Side-chain swaps in a nanobody against a LytTR-type domain protein

The target is an HTH LytTR-type domain-containing protein from [Eubacterium] infirmum.

Target sequence: MEDRYIVYKTNKVVRRVGLDEILYIESVGRRIRLETECSSLFYYDKLSELAASFDESFCRAMSSCYVNLSKVRLMSGGIVNFSCGKALVLCRDSFLKVKKEFYQYLIK

Starting nanobody: QVQLQESGGGLVMTGGSLRLSCAVSGRTSGIHPRAWFRQAPGKEREFVSGMRWNGGSTYSADSVKDRFTISRDKTKNTVYLQMNSLKPEDTAVYYCAAPGPRVYTRGTKPRSYAYWGQGTQVTVSS

The predicted pose of the binder on its target:
Amino acid sequence: MEDRYIVYKTNKVVRRVGLDEILYIESVGRRIRLETECSSLFYYDKLSELAASFDESFCRAMSSCYVNLSKVRLMSGGIVNFSCGKALVLCRDSFLKVKKEFYQYLIK
Amino acid sequence: QVQLQESGGGLVMTGGSLRLSCAVSGRTSGIHPRAWFRQAPGKEREFVSGMRWNGGSTYSADSVKDRFTISRDKTKNTVYLQMNSLKPEDTAVYYCAAPGPRVYTRGTKPRSYAYWGQGTQVTVSS
Repeated sequence: MEDRYIVYKTNKVVRRVGLDEILYIESVGRRIRLETECSSLFYYDKLSELAASFDESFCRAMSSCYVNLSKVRLMSGGIVNFSCGKALVLCRDSFLKVKKEFYQYLIK
Repeated sequence: QVQLQESGGGLVMTGGSLRLSCAVSGRTSGIHPRAWFRQAPGKEREFVSGMRWNGGSTYSADSVKDRFTISRDKTKNTVYLQMNSLKPEDTAVYYCAAPGPRVYTRGTKPRSYAYWGQGTQVTVSS
């Protein structure tokens, strides 16, 4: 059972976001995008500091993006498909890296 | 480059007491030790005691809850474990732990914590 969470805070909203809710996290300009099944959440934070708490389920696709492998259904054609139906398109090098780590994650 | 360092371990007779300390060194912004774990030879690392850094509430494993007390000194960013009525089964390496910055947890599992000390040996003799 996952018990770790991030506090998403903007001028208008404060919300608890569990690490198990996150499909992928990326830096977008000066903000962090937390992609969940139901929402794309944007707020000010530092991805490198958040990543200190990531475990083996979070794969670094590139310096600005981590993918939660526990949420991935399949990977094909440069696309990471999550179980909920959302998708993330990666450039070739990032896709190949994540695909290799996804395979290793699955055969554990 | 954050390091946690336990101290206060040693050899003590059954029924005795020890007080463990955990200090943080390096760039410590946002990193606060607040849990103790232990690992006996041949066993998995197990939760001992933890606390909410800001709220002061504490929680302990059933096997130690009447004998061990976690406490803190906010000004020194230091956490303590007072261990009383020690038993041979308390013999283990004791580790302090802290969650990563900006990520919160109330968990009792090792995976909930990003930073760990190297451990201090506690040996309880008959």

All structures and binding effects described here are computed predictions, and none has been measured.

The first trial combines R102I, R106F and A114L in the nanobody's CDR3 loop (numbered sequentially along the chain), and the calculation strongly disfavors it. Binder Arg102 forms salt bridges with target Asp45 and Glu49, while binder Arg106 and Ala114 only graze the target. The variant cannot be placed reliably. Losing a positive charge beside two carboxylates is a plausible cause, but no single swap is isolated.

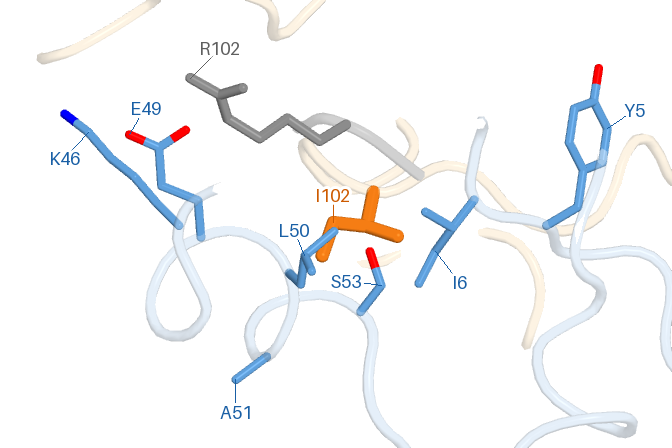
R102I is overlaid on the earlier pose near target Glu49 and Leu50, with the old side chain gray, the new one orange and target residues blue. Dashes in these pictures mark polar contacts in a single prediction; the discussion ignores those that don't recur across predictions.

The next trial makes G55S, T105S and R106E in the starting design and is predicted to be advantageous. Binder position 55, in CDR2, has no lasting contact before or after. Binder Thr105 hydrogen-bonds to target Asp3 and rests against target Arg4; serine lies against both without that bond. Binder Glu106 brushes Asp3, as the arginine did. Hydrogen bonds from binder Gly100, Gly107 and Ser112 also disappear, so the contacts do not explain the gain. This variant becomes the incumbent, the design on which further swaps are made.

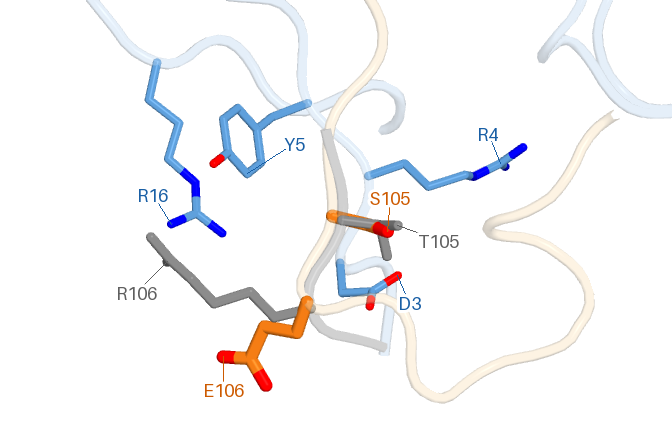
T105S and R106E are shown with target Asp3, Arg4, Tyr5 and Arg16.

K109I and S112D, both in CDR3, are together favored by the calculation. Binder Lys109 hydrogen-bonds to the backbone of target Met1, whereas isoleucine merely skims target Asp3. Binder Ser112, previously in marginal contact, becomes an aspartate near the like charge of Asp3. Neither change looks helpful locally, but binder Val103 gains packing against target Arg4, which suggests that the loop settles differently. Both swaps join the incumbent.

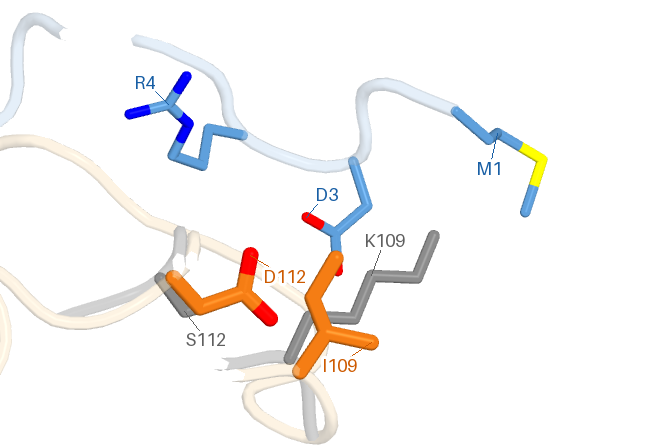
S112D and K109I appear beside target Met1, Asp3 and Arg4.

A trial of P101F, Y104R and S105D is predicted to be severely damaging. In the incumbent, Pro101 sits against target Glu49, and Tyr104 pairs its backbone with that of target Tyr5 while packing against Tyr5 and Val7 on the same strand. No dependable complex emerges for the variant. Added bulk at 101, a charge beside nonpolar Val7, or an acid near target Asp3 could each be responsible. The incumbent stays.

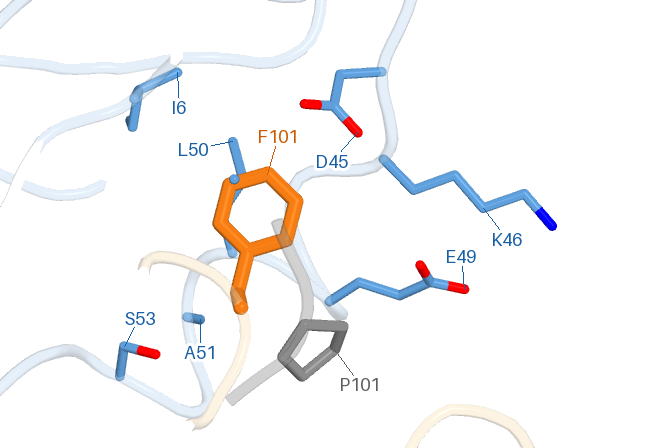
P101F is superimposed on the earlier pose near target Lys46, Glu49 and Leu50.

The calculation heavily disfavors the single swap R111Y. Binder Arg111, in CDR3, makes salt bridges with target Glu2 and Asp55 and lies against target Arg4 despite their shared charge. With tyrosine there, the nanobody has no well-defined position on the target. Arginine's broad, charged guanidinium group can engage neighboring carboxylates together, and a neutral ring probably cannot replace that attraction. Arg111 is kept.

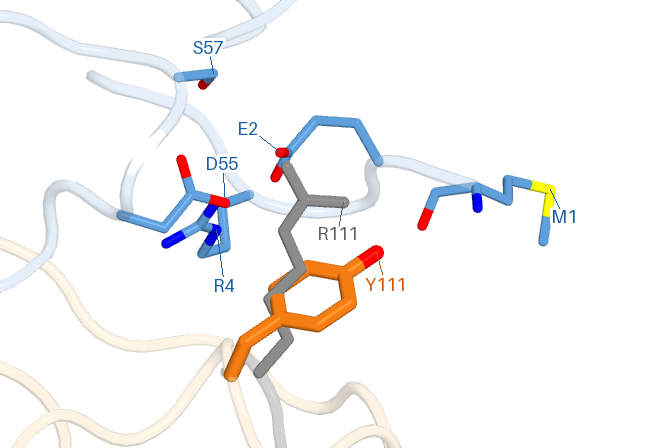
R111Y is overlaid on the earlier pose among target Glu2, Arg4 and Asp55.

Pairing G100W with Y104L is predicted to do great damage. Binder Gly100 lightly touches Ala52 and Ser53 on a target helix, and binder Tyr104 lies along the target strand. The variant's placement is too uncertain to give new contacts. Tryptophan may not fit where glycine does, and leucine may cover the strand less well than a flat ring. Neither swap is retained.

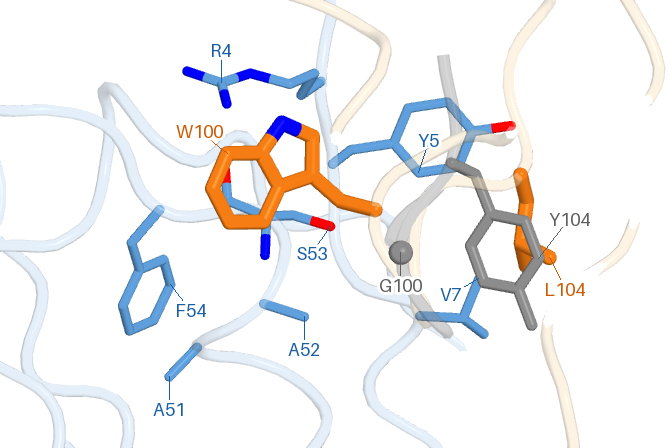
G100W and Y104L are laid onto the earlier pose with target Tyr5, Val7, Ala52 and Ser53.

R102I, Y104G and S105D, made together, are sharply disfavored. They alter the binder residues that pair with target Asp45 and Glu49, cover target Tyr5 and Val7, and rest on target Asp3 and Arg4. No trustworthy binding arrangement is found. Isoleucine cannot form salt bridges and glycine has no side chain to pack, so several supports probably fail at once. The incumbent is unchanged.

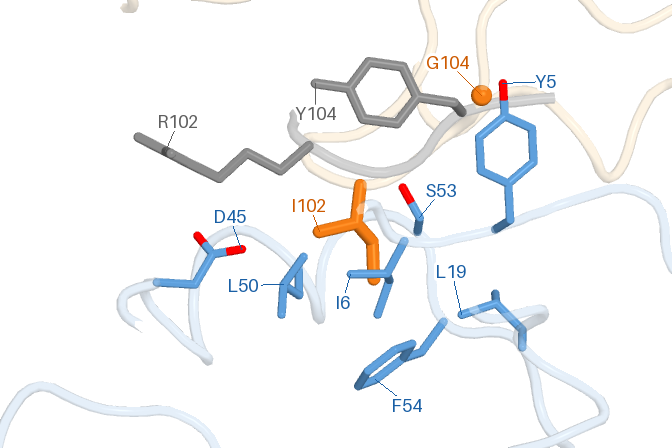
R102I and Y104G are shown on the earlier pose with target Tyr5, Asp45 and Leu50.

For P101L, R111D and D112I, the prediction is again severe damage. Binder Pro101 had leaned on target Glu49, Arg111 had bridged target Glu2 and Asp55, and Asp112 had sat near target Asp3; what their replacements touch is unresolved. Aspartate at 111 would face two acids, a likely source of repulsion. Any relief from removing the charge at 112 is not enough, and the set is dropped.

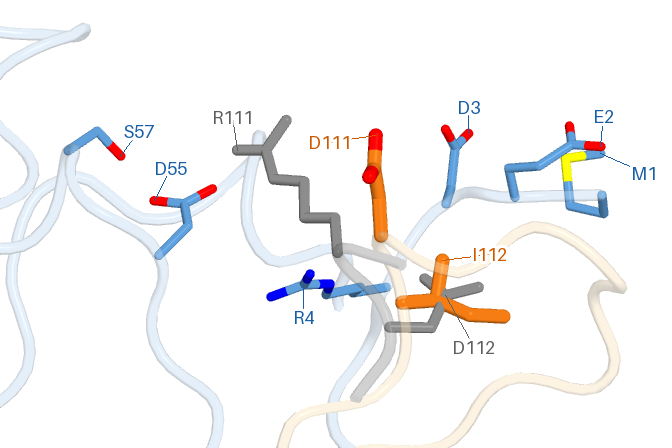
R111D and D112I are drawn with target Glu2, Asp3, Arg4 and Asp55.

The calculation also strongly disfavors R111Q with D112E. Glutamine can donate hydrogen bonds but lacks the charge that binder Arg111 offers target Glu2 and Asp55, while glutamate keeps a negative charge at the position near target Asp3. The model finds no convincing fit. The result suggests that polarity alone is insufficient at 111, although D112E may contribute. Both are discarded.

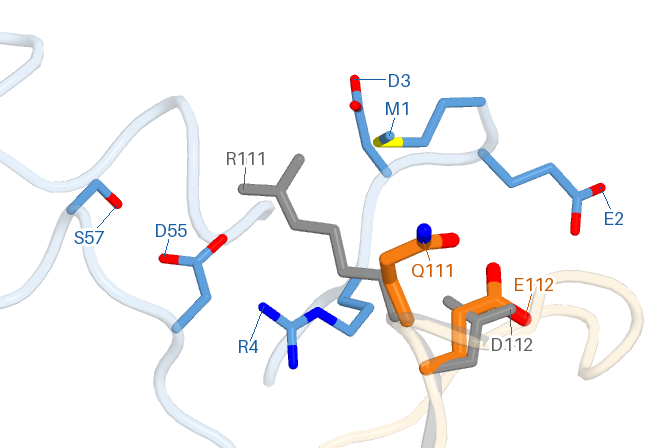
R111Q and D112E appear near target Glu2, Asp3 and Asp55.

On its own, P101L is predicted to be highly damaging. Leucine lies against target Glu49 just as proline does, and the binder even gains packing, from Arg102 onto target Asp45 and from Ile109 onto target Asp3. These contacts do not account for the loss. Proline restricts its own backbone, so one inference is that it holds CDR3 in a useful shape. Pro101 remains.

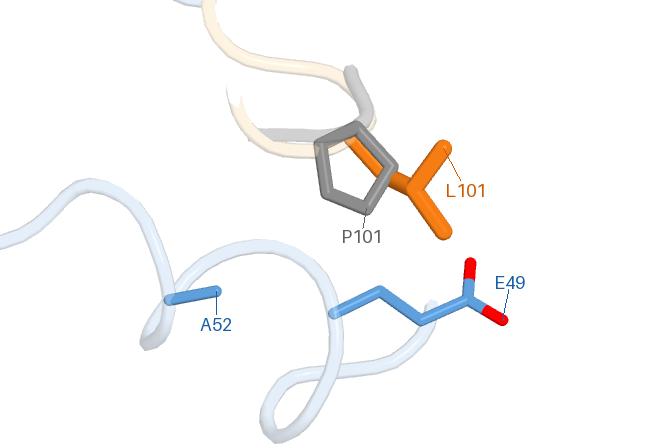
P101L is shown beside target Glu49 and Ala52.

The trial combining E106I and R111Q is disfavored by a wide margin. In the incumbent, Glu106 hydrogen-bonds through its backbone to target Asp3, and Arg111 pairs with target Glu2 and Asp55. The variant has no reliable docking geometry. Isoleucine could in principle keep a backbone bond, so suspicion falls on the lost arginine, though this pair cannot prove it. The incumbent stands.

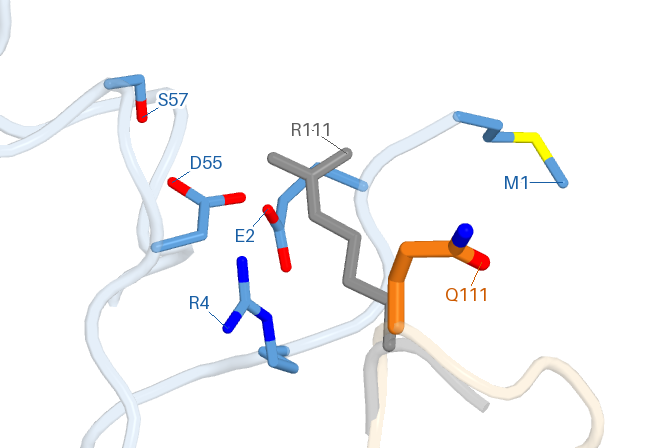
R111Q is superimposed on the earlier pose with target Glu2, Arg4 and Asp55.

R102N together with Y104F is predicted to be very damaging. Asparagine is shorter than binder Arg102 and has no charge for target Asp45 and Glu49. Phenylalanine preserves the ring that binder Tyr104 presents to target Tyr5 and Val7, dropping only the hydroxyl, yet the complex is poorly defined. The missing salt bridges may be enough to explain this, and whether phenylalanine alone is tolerated remains open. Neither swap is adopted.

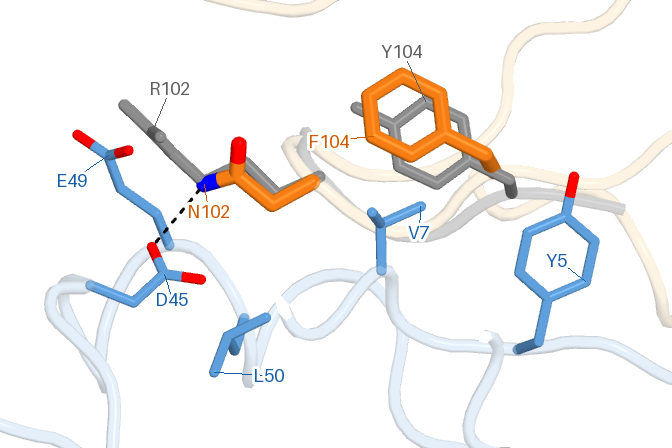
R102N and Y104F are drawn with target Tyr5, Val7, Asp45 and Glu49.

Tested alone, Y104I is strongly disfavored by the calculation. Binder Tyr104 supplies backbone pairing with target Tyr5 and packing across Tyr5 and Val7, whereas the isoleucine variant cannot be positioned with confidence. Isoleucine is hydrophobic and generally suits strands, so those properties seem insufficient here. The reach and flat face of tyrosine probably matter, and it stays.

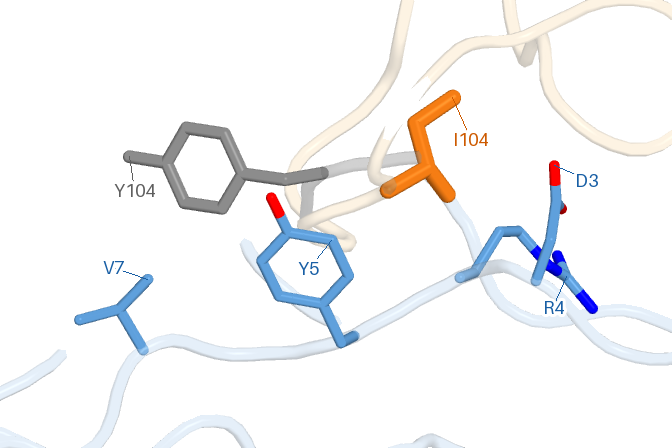
Y104I is overlaid on the earlier pose beside target Tyr5 and Val7.

P33N, a swap in CDR1, is predicted to be advantageous. Neither proline nor asparagine makes a persistent target contact. Elsewhere, binder Arg27 gains a salt bridge with target Glu49, binder Arg102 adds packing against target Asp45, and binder Arg111 stops packing against target Arg4. Removing the proline may let CDR1 rearrange and bring Arg27 within reach. Asn33 is carried into the incumbent.

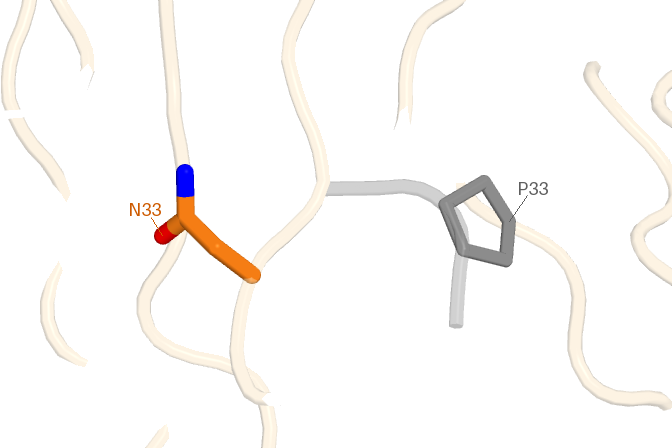
P33N is shown with the old binder laid onto the new pose and no target residue close enough to draw.

The calculation heavily disfavors R27Y with P101H. Binder Arg27 forms its salt bridge with target Glu49 while close to positively charged target Lys46; tyrosine only grazes Glu49. Histidine at binder position 101 keeps proline's packing against that glutamate. The lost ion pair could matter, but the earlier P101L result suggests that replacing the proline may itself be costly. The pair is rejected.

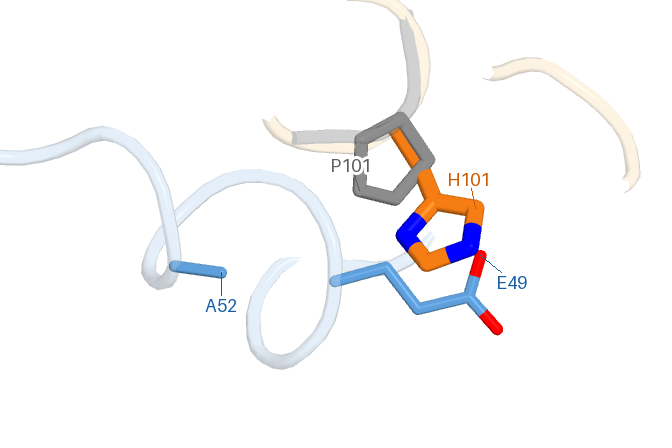
P101H appears with target Glu49 and Ala52.

R102G, R111K and A114H are jointly predicted to cause major damage. Glycine removes the binder side chain that pairs with target Asp45 and Glu49. Lysine keeps the charge at 111 but may span target Glu2 and Asp55 less well, and histidine adds bulk where binder Ala114 skims target Ala52. With no reliable structure and three simultaneous changes, the blame cannot be apportioned. The incumbent holds.

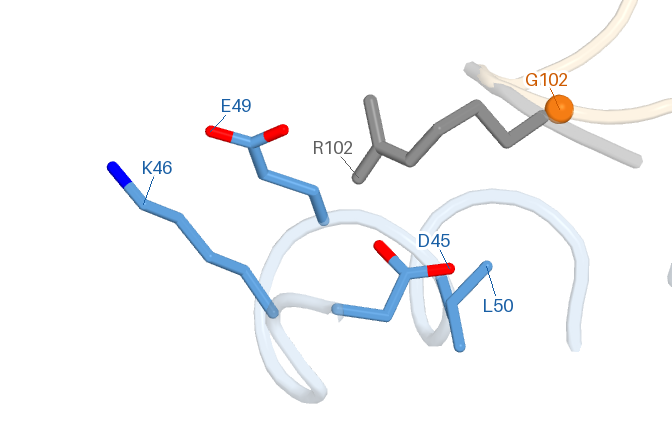
R102G is laid onto the earlier pose near target Asp45, Lys46 and Glu49.

R27K is predicted to be tolerated, with essentially no change. Binder Arg27 has a salt bridge with target Glu49 and an unfriendly neighbor in target Lys46. Lysine has neither, making only slight contact with Glu49. Perhaps attraction and repulsion roughly cancel, or the bridge adds little, which cautions against crediting it for the gain from P33N. The incumbent keeps arginine.

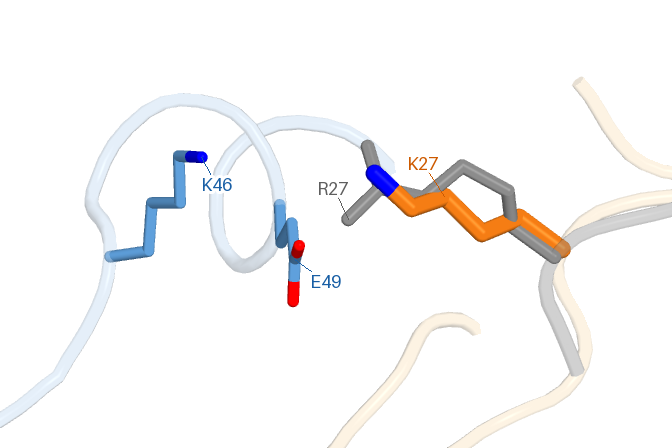
R27K is shown with target Lys46 and Glu49.

The best design overall carries P33N, G55S, T105S, R106E, K109I and S112D. The calculation favors it greatly over the start and models its interface with confidence.

Final nanobody: QVQLQESGGGLVMTGGSLRLSCAVSGRTSGIHNRAWFRQAPGKEREFVSGMRWNSGSTYSADSVKDRFTISRDKTKNTVYLQMNSLKPEDTAVYYCAAPGPRVYSEGTIPRDYAYWGQGTQVTVSS

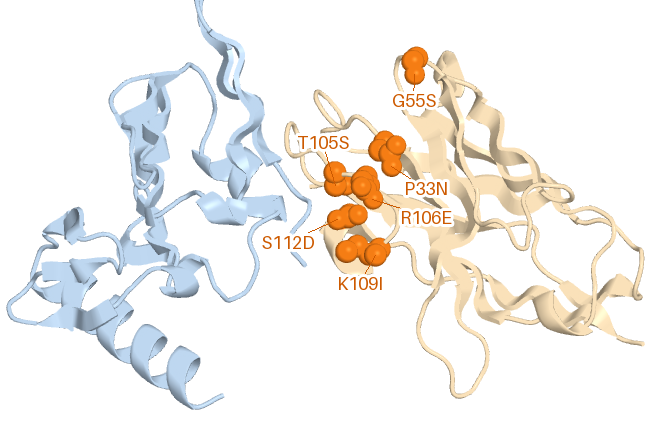
The whole final complex is shown with the target pale blue, the binder pale orange and the side chains that differ from the start as orange spheres.

For this target, the predictions favor an interface carried by CDR3, with positive charges meeting two acidic patches. Binder Arg102 serves target Asp45 and Glu49, and binder Arg111 serves target Glu2 and Asp55. The evidence is firmer for Arg111, since Arg102 is only ever replaced alongside other swaps. Between them, the predictions favor tyrosine at 104, lying along target Tyr5 and Val7, and just before Arg102 they favor proline at 101, possibly for loop shape. Binder Gly100 and Val103 add contacts with target Ser53, and small Ser105 fits against target Asp3 and Arg4, though none is tested alone.

The calculations argue against neutralizing or reversing either CDR3 arginine, putting an aliphatic residue at 104, or replacing Pro101 with something larger. The predicted gains come instead from swaps around these anchors and from a CDR1 position with no steady contact, so the favored approach is to preserve the anchors and vary the residues that surround and position them.